The target is HPr-rel-A system PqqD family protein, from Bacteria (the sequence shown may be one domain of it).

Target sequence: MIQIRKNIAISDTGFLFDPFTGESYSLNSTGLEILLMLKNGYSLEEISQKITEKYDIDSETFERYFQDFISTLRLYHLTENE

Starting design, a nanobody numbered sequentially along the chain shown: QVQLAESGGGLVQPGGSLRLSCSASGGDFSKLAMGWYRQAPGKQRELVASIDTGSKSETNYADSVKGRFTISRDNVEKRVYLEMNNLKPEDTAVYYCNAELGPMQYWGQGTQVTVSS

Modelled complex:
């Protein structure tokens, strides 16, 4: 499972800070929700169930969003050992 | 990262019109969902209008601005616009451009709109 780097600072409002690069990022509310579930060890199945139910979307729409989410984290080098 | 810059704010009398512009750089503009928010003194920032990605570019508006404001985007010039007509004193606020890319969002610095006689 994809893991966020443990040294990334995460605020309650969706602000991220990477002390390695000095870069800051702002998550939208959906992005923050998913990130916190990943940080807390939720499985992809659990995240999918919660998000699809909350936003009334199908699993294929969630899968596409989630892949874009992960790709964005990797683009900014926010993931562990990848 | 995406960078946003607003322009076009100013002082206008009630019933007047203004056109806000937001330029975007750093990223694939066609993948950005764009919006305008506003914040009046002592109030929370609120959504004014949004325009989705894709060829249809579906729009949404706050009830308070429907029929008076129009959001549009120009993917060639990498700009989003807010055409504001029949302005009211209640529209007085700092207007912010917003962009979303997946889980990330980006904000401009804001442009002041003041509607007063």

All structures here, and all statements that one design binds better or worse than another, are computed predictions and not laboratory measurements.

## Mutant 1: Q105F

The edit replaces Gln105, in the binder's CDR3 loop, with phenylalanine. In the starting design, Gln105 pairs backbone to backbone with the target's Ser26, its side chain hydrogen-bonds to the backbone of Leu27, and it lies against Ser26, Leu27 and Asn28. The mutant is a much poorer predicted binder than the starting design, which remains the best design so far. The model finds no dependable placement for Phe105, so no new contacts can be read. Phenylalanine's side chain cannot hydrogen-bond, which probably costs the link to Leu27.

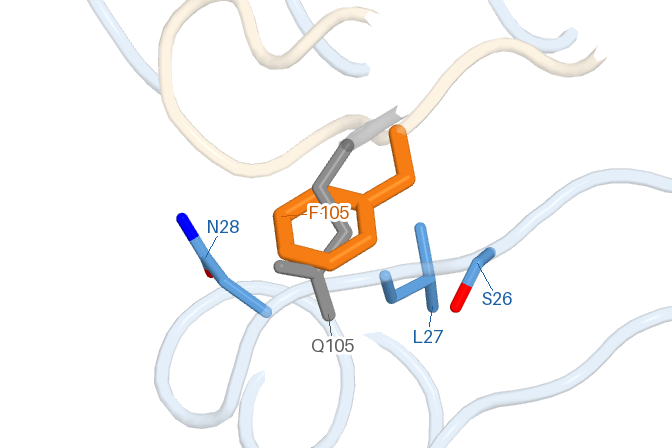
Close-up of Q105F near Ser26, Leu27 and Asn28 of the target, with the old side chain gray, the new one orange and the target's residues blue. Only one of the repeated predictions is pictured each time, with dashes for its possible hydrogen bonds; the discussion ignores those that don't recur across predictions.

## Mutant 2: E100Q

Glu100, near the start of the same CDR3 stretch, becomes glutamine. The glutamate rests against Asn28, a target residue in the loop that follows the strand holding Ser26 and Leu27. As a predicted binder, this mutant is level with the best design so far, and the edit is not carried forward. Gln100 hydrogen-bonds to Asn28. Glutamine keeps the length and polarity of glutamate but drops its charge, so the charge itself is probably not essential here.

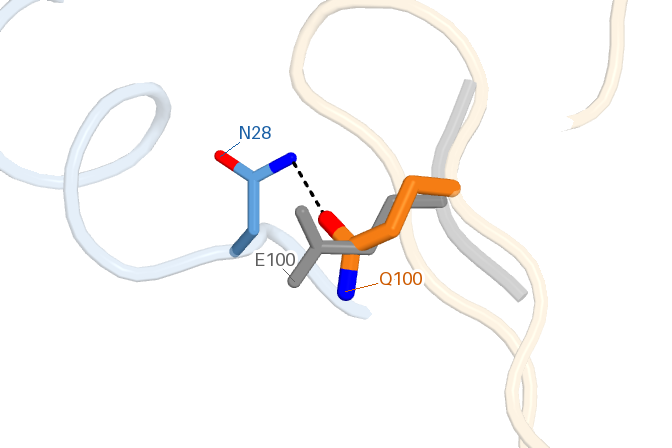
Close-up of E100Q beside Asn28 of the target.

## Mutant 3: G102A

Here Gly102 of CDR3 becomes alanine, a gain of one methyl group. Glycine has no side chain to offer, and its contact is a hydrogen bond from its own backbone to the target's Asn28. The mutant is a much poorer predicted binder, so Gly102 stays. Ala102 has no reliable position in the model. Alanine still has a backbone able to hydrogen-bond, so the lost contact alone does not explain the result; the added bulk may disturb a close fit.

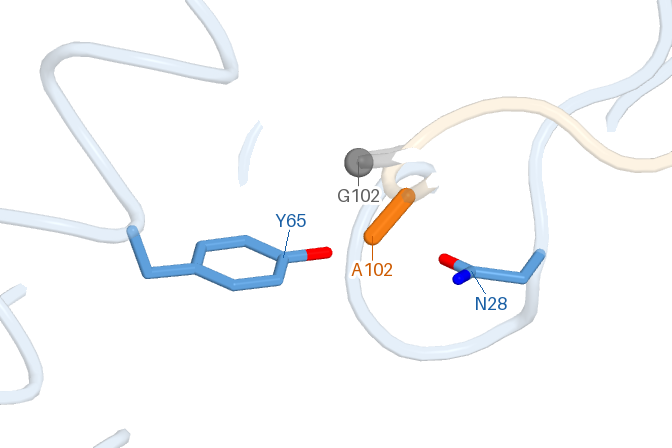
Close-up of G102A near Asn28 and Tyr65 of the target.

## Mutant 4: Y106H

Tyr106, at the far end of the binder's contacting CDR3 segment, is changed to histidine. The tyrosine hydrogen-bonds to Tyr76, on a helix of the target. With histidine, the design is a much poorer predicted binder than the best so far, which is kept. No trustworthy pose emerges for His106, and the bond to Tyr76 is not recovered with any confidence. Histidine is polar and aromatic too, but smaller, so it may not replace the tyrosine's reach.

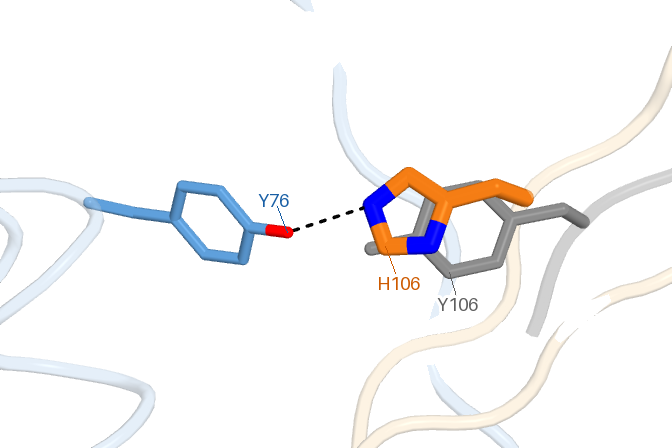
Close-up of Y106H beside Tyr76 of the target.

## Mutant 5: Q105S

Gln105 is edited again, this time to serine. The residue being replaced still has its backbone pairing with Ser26, its side-chain hydrogen bond to the backbone of Leu27, and its packing against Ser26, Leu27 and Asn28. The result is once more a much poorer predicted binder, and glutamine is retained. The model cannot place Ser105 with confidence. Serine is polar, as glutamine is, but much shorter, so polarity without length is probably not enough at this position.

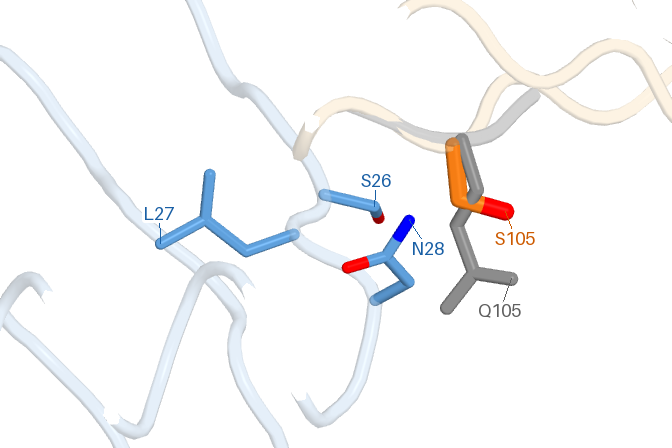
Close-up of Q105S near Ser26, Leu27 and Asn28 of the target.

## Mutant 6: P103D

Pro103, in the middle of CDR3, becomes aspartate. The proline packs on the target's Leu27, Phe69 and Thr72, and its backbone pairs with that of Asn28. This mutant falls well below the best design so far as a predicted binder, and the proline stays. Asp103 has no settled pose. A likely reason is that a negative charge is poorly suited to a site lined by the nonpolar side chains of Leu27 and Phe69.

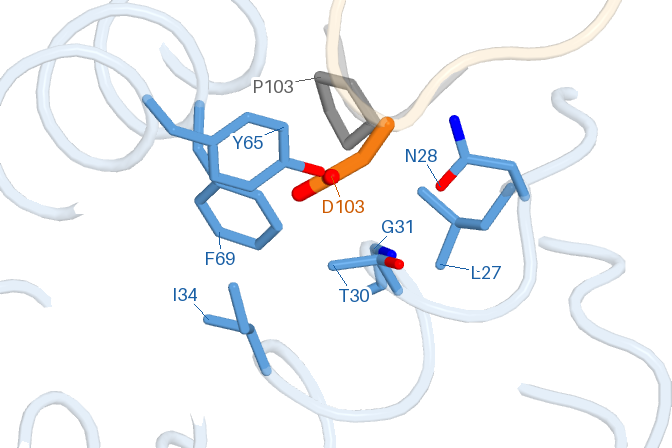
Close-up of P103D, laid onto the earlier design's pose, near Leu27, Asn28, Tyr65 and Phe69 of the target.

## Mutant 7: E100G

At position 100, glutamate gives way to glycine, which removes the side chain that lies against the target's Asn28. The mutant is a much poorer predicted binder, and Glu100 is kept. Nothing definite can be said about where Gly100 sits. With no side chain, glycine cannot supply the contact that glutamate makes with Asn28, and that absence probably contributes to the loss.

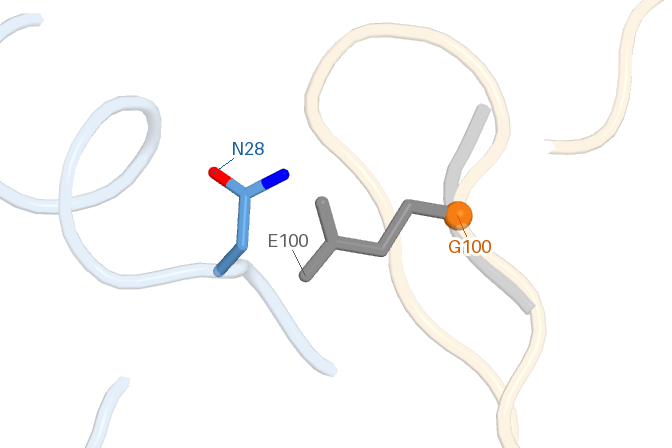
Close-up of E100G, laid onto the earlier design's pose, beside Asn28 of the target.

## Mutant 8: E100L

The same glutamate, with its packing against Asn28, is now exchanged for leucine. Leucine has a sizeable side chain, but a nonpolar one. Compared with the best design so far, this is a much poorer predicted binder, and the edit is dropped. The model gives Leu100 no firm location. Asn28 is polar and leucine cannot hydrogen-bond to it through its side chain, so bulk without polarity seems a poor match.

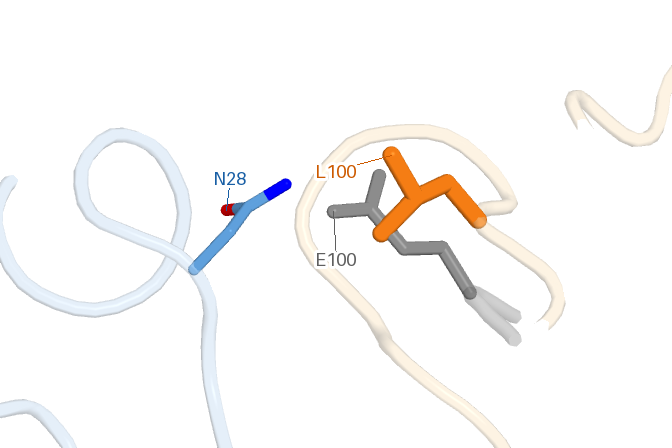
Close-up of E100L beside Asn28 of the target.

## Mutant 9: P103V

Pro103 becomes valine, one nonpolar residue for another. The proline's contacts are packing on Leu27, Phe69 and Thr72 of the target and a backbone pairing with Asn28. The valine version is a much poorer predicted binder, leaving the best design so far unchanged. Val103 is not placed with confidence. Valine could in principle suit the same nonpolar surroundings, so the contacts do not explain this result.

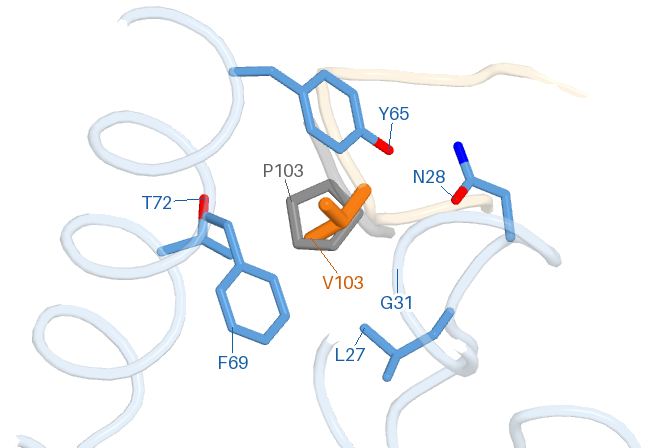
Close-up of P103V near Leu27, Asn28, Phe69 and Thr72 of the target.

## Mutant 10: E100S

Serine takes the place of Glu100, whose side chain packs on the target's Asn28. The replacement is polar but short. It makes a much poorer predicted binder, and glutamate remains in the best design so far. Ser100 has no clear position in the model. Its side chain is probably too small to stand in for glutamate beside Asn28, even though it can hydrogen-bond.

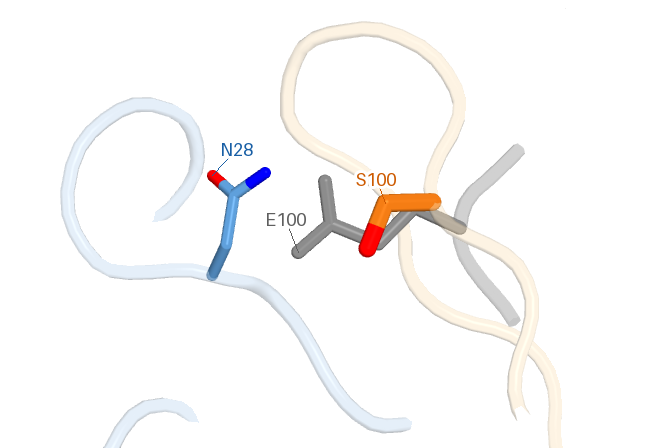
Close-up of E100S beside Asn28 of the target.

## Mutant 11: P103G

Pro103 is replaced by glycine, which strips away the side chain that packs on Leu27, Phe69 and Thr72. The proline also pairs through its backbone with the target's Asn28. This mutant is a better predicted binder than the best design so far, and P103G is carried forward. Gly103 keeps the backbone pairing with Asn28 but loses the packing. The contacts therefore do not account for the gain; glycine's small size may let the loop fit more easily.

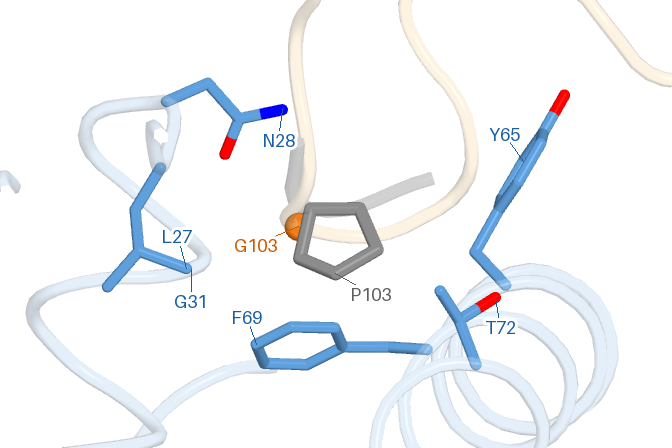
Close-up of P103G near Leu27, Asn28, Phe69 and Thr72 of the target.

## Mutant 12: G102R

With Gly103 in place, the neighbouring Gly102 is changed to arginine. The glycine's backbone hydrogen-bonds to Asn28 of the target. The mutant is a poorer predicted binder, though not by the widest margin, and Gly102 is retained. Arg102 packs on the target's Asp68, but the hydrogen bond to Asn28 is gone, and the binder's Met104 no longer packs on Tyr25. Opposite charges should favour arginine near aspartate, yet that probably does not repay the contacts lost.

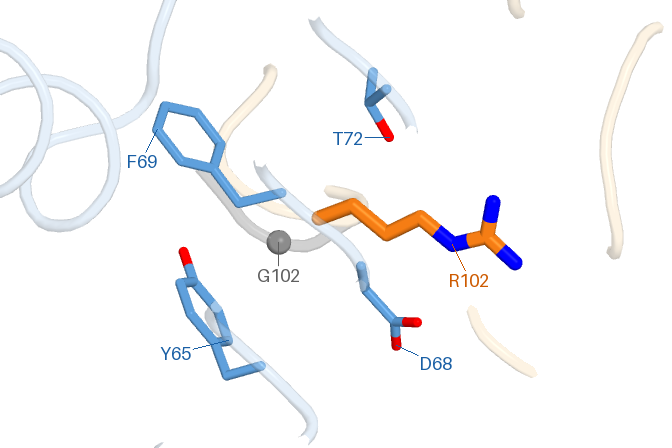
Close-up of G102R near Tyr65, Asp68, Phe69 and Thr72 of the target.

## Mutant 13: G102A/M104W

Two CDR3 residues change together: Gly102 to alanine and Met104 to tryptophan. Gly102 hydrogen-bonds through its backbone to Asn28, while Met104 packs on the target's Tyr25, Leu27, Phe69, Thr72 and Tyr76. The pair gives a better predicted binder, and both edits are carried forward. Ala102 now packs on Tyr65 and Asp68. Trp104 keeps all of the methionine's contacts, adds Leu16, Leu73 and Leu78, and hydrogen-bonds to the backbone of Phe69. Elsewhere, the backbone of Gly103 gains a hydrogen bond to Tyr65, and Gln105 gains one to Ser26. Tryptophan's large aromatic surface probably suits this largely nonpolar pocket, but the two edits' shares cannot be separated.

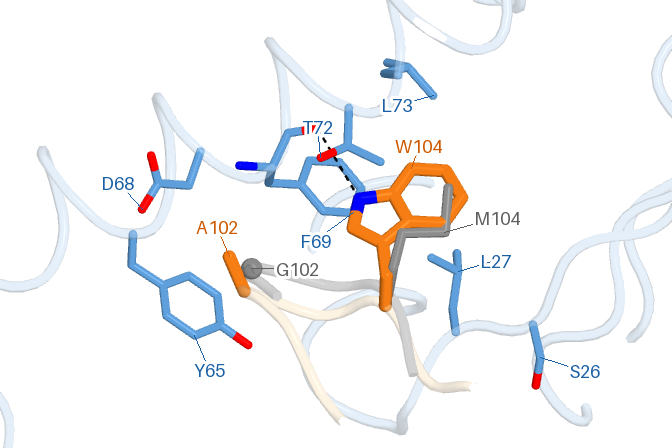
Close-up of G102A/M104W near Leu27, Tyr65, Asp68, Phe69, Thr72 and Leu73 of the target.

## Mutant 14: W104N

Trp104 becomes asparagine. The tryptophan packs on Leu16, Tyr25, Leu27, Phe69, Thr72, Leu73, Tyr76 and Leu78 of the target and hydrogen-bonds to the backbone of Phe69. The outcome is a much poorer predicted binder, so Trp104 stays. Asn104 is left without a dependable pose. Asparagine is small and polar, and probably cannot fill the space or cover the nonpolar surface that tryptophan does.

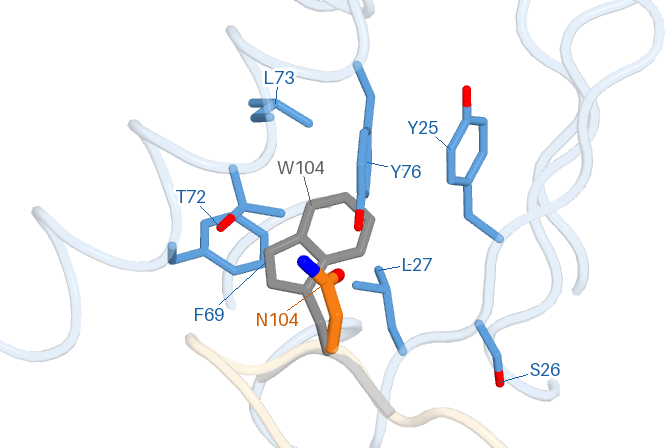
Close-up of W104N, laid onto the earlier design's pose, near Tyr25, Leu27, Phe69, Thr72, Leu73 and Tyr76 of the target.

## Mutant 15: A102V/G103K

Ala102 becomes valine and Gly103 becomes lysine. In the best design so far, Ala102 packs on the target's Tyr65 and Asp68, while Gly103 pairs backbone to backbone with Asn28 and hydrogen-bonds through its backbone to Tyr65. Together the edits produce a much poorer predicted binder, and neither is kept. Neither new residue is confidently placed. Both side chains are larger than those they replace, so crowding is a plausible cause, but the pair does not show which edit does the harm.

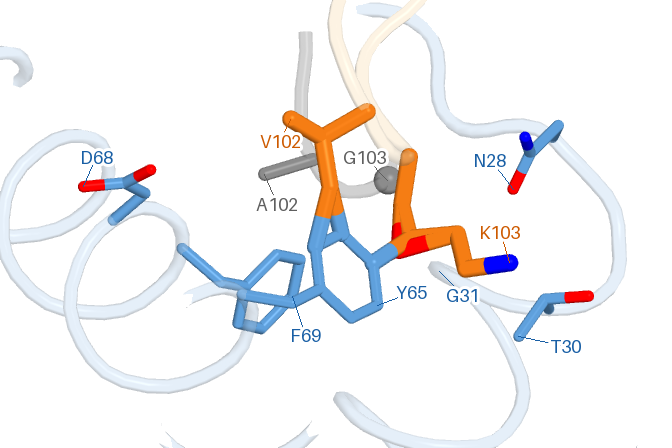
Close-up of A102V/G103K near Asn28, Tyr65, Asp68 and Phe69 of the target.

## Mutant 16: L101H

Leu101, in CDR3 between Glu100 and Ala102, is changed to histidine. The leucine has no steady contact with the target. The mutant is a better predicted binder than the best design so far, and L101H is carried forward. His101 hydrogen-bonds to Asp68, on a target helix, and packs against it. A polar side chain that can also carry a positive charge is a sensible partner for an aspartate, which probably explains the gain.

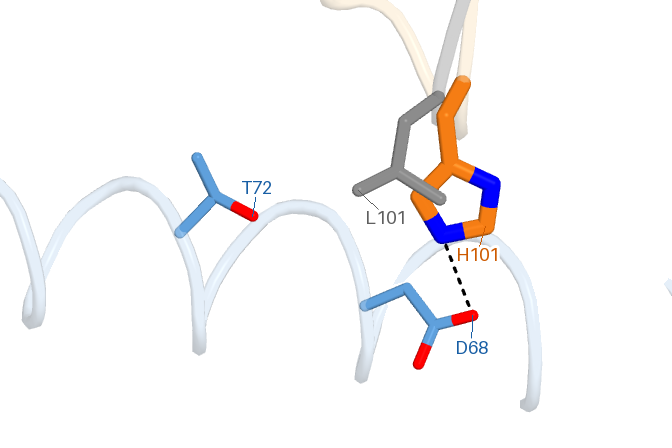
Close-up of L101H near Asp68 and Thr72 of the target.

## The final design

The last mutant is the best design overall. It carries L101H, G102A, P103G and M104W, and is a much better predicted binder than the starting design.

Final design: QVQLAESGGGLVQPGGSLRLSCSASGGDFSKLAMGWYRQAPGKQRELVASIDTGSKSETNYADSVKGRFTISRDNVEKRVYLEMNNLKPEDTAVYYCNAEHAGWQYWGQGTQVTVSS

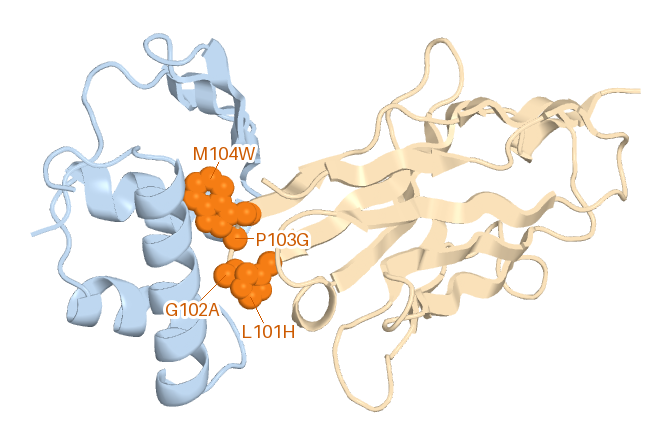
The whole final complex, with the target pale blue, the binder pale orange and the side chains that differ from the start shown as orange spheres.

## What this target wants from a binder

The predictions favor a CDR3 that lays its backbone along Ser26 and Asn28 and sends one large aromatic side chain into the nonpolar pocket between the target's strands and helices. Position 104 fills that pocket. Tryptophan is favored there, although it arrives together with G102A, and small, polar asparagine is to be avoided.

Position 105 calls for glutamine: phenylalanine lacks its hydrogen bonding and serine its length. Position 106 favors tyrosine, which bonds to Tyr76, over histidine. At position 101, histidine gives Asp68 a polar partner where leucine offers nothing steady.

Position 103 favors glycine. Proline is tolerated but predicted to be poorer, while aspartate and valine do badly; lysine also does, though only tested alongside A102V. Position 102 seems to need a small residue, but its lesson depends on context: alanine fails alone beside Pro103 and Met104, yet belongs to the successful pair with Trp104 beside Gly103. Arginine is poorer there, and valine is doubtful, having been tried only with G103K.

At position 100, a long polar side chain is favored, glutamate or glutamine equally, over glycine, serine or leucine. These comparisons were made in the starting design, and Glu100 has no listed contact in the final one, so this advice is less certain there. The framework residue Gln1, never edited, packs on Tyr25 and Tyr76 in the final model and is reasonable to keep.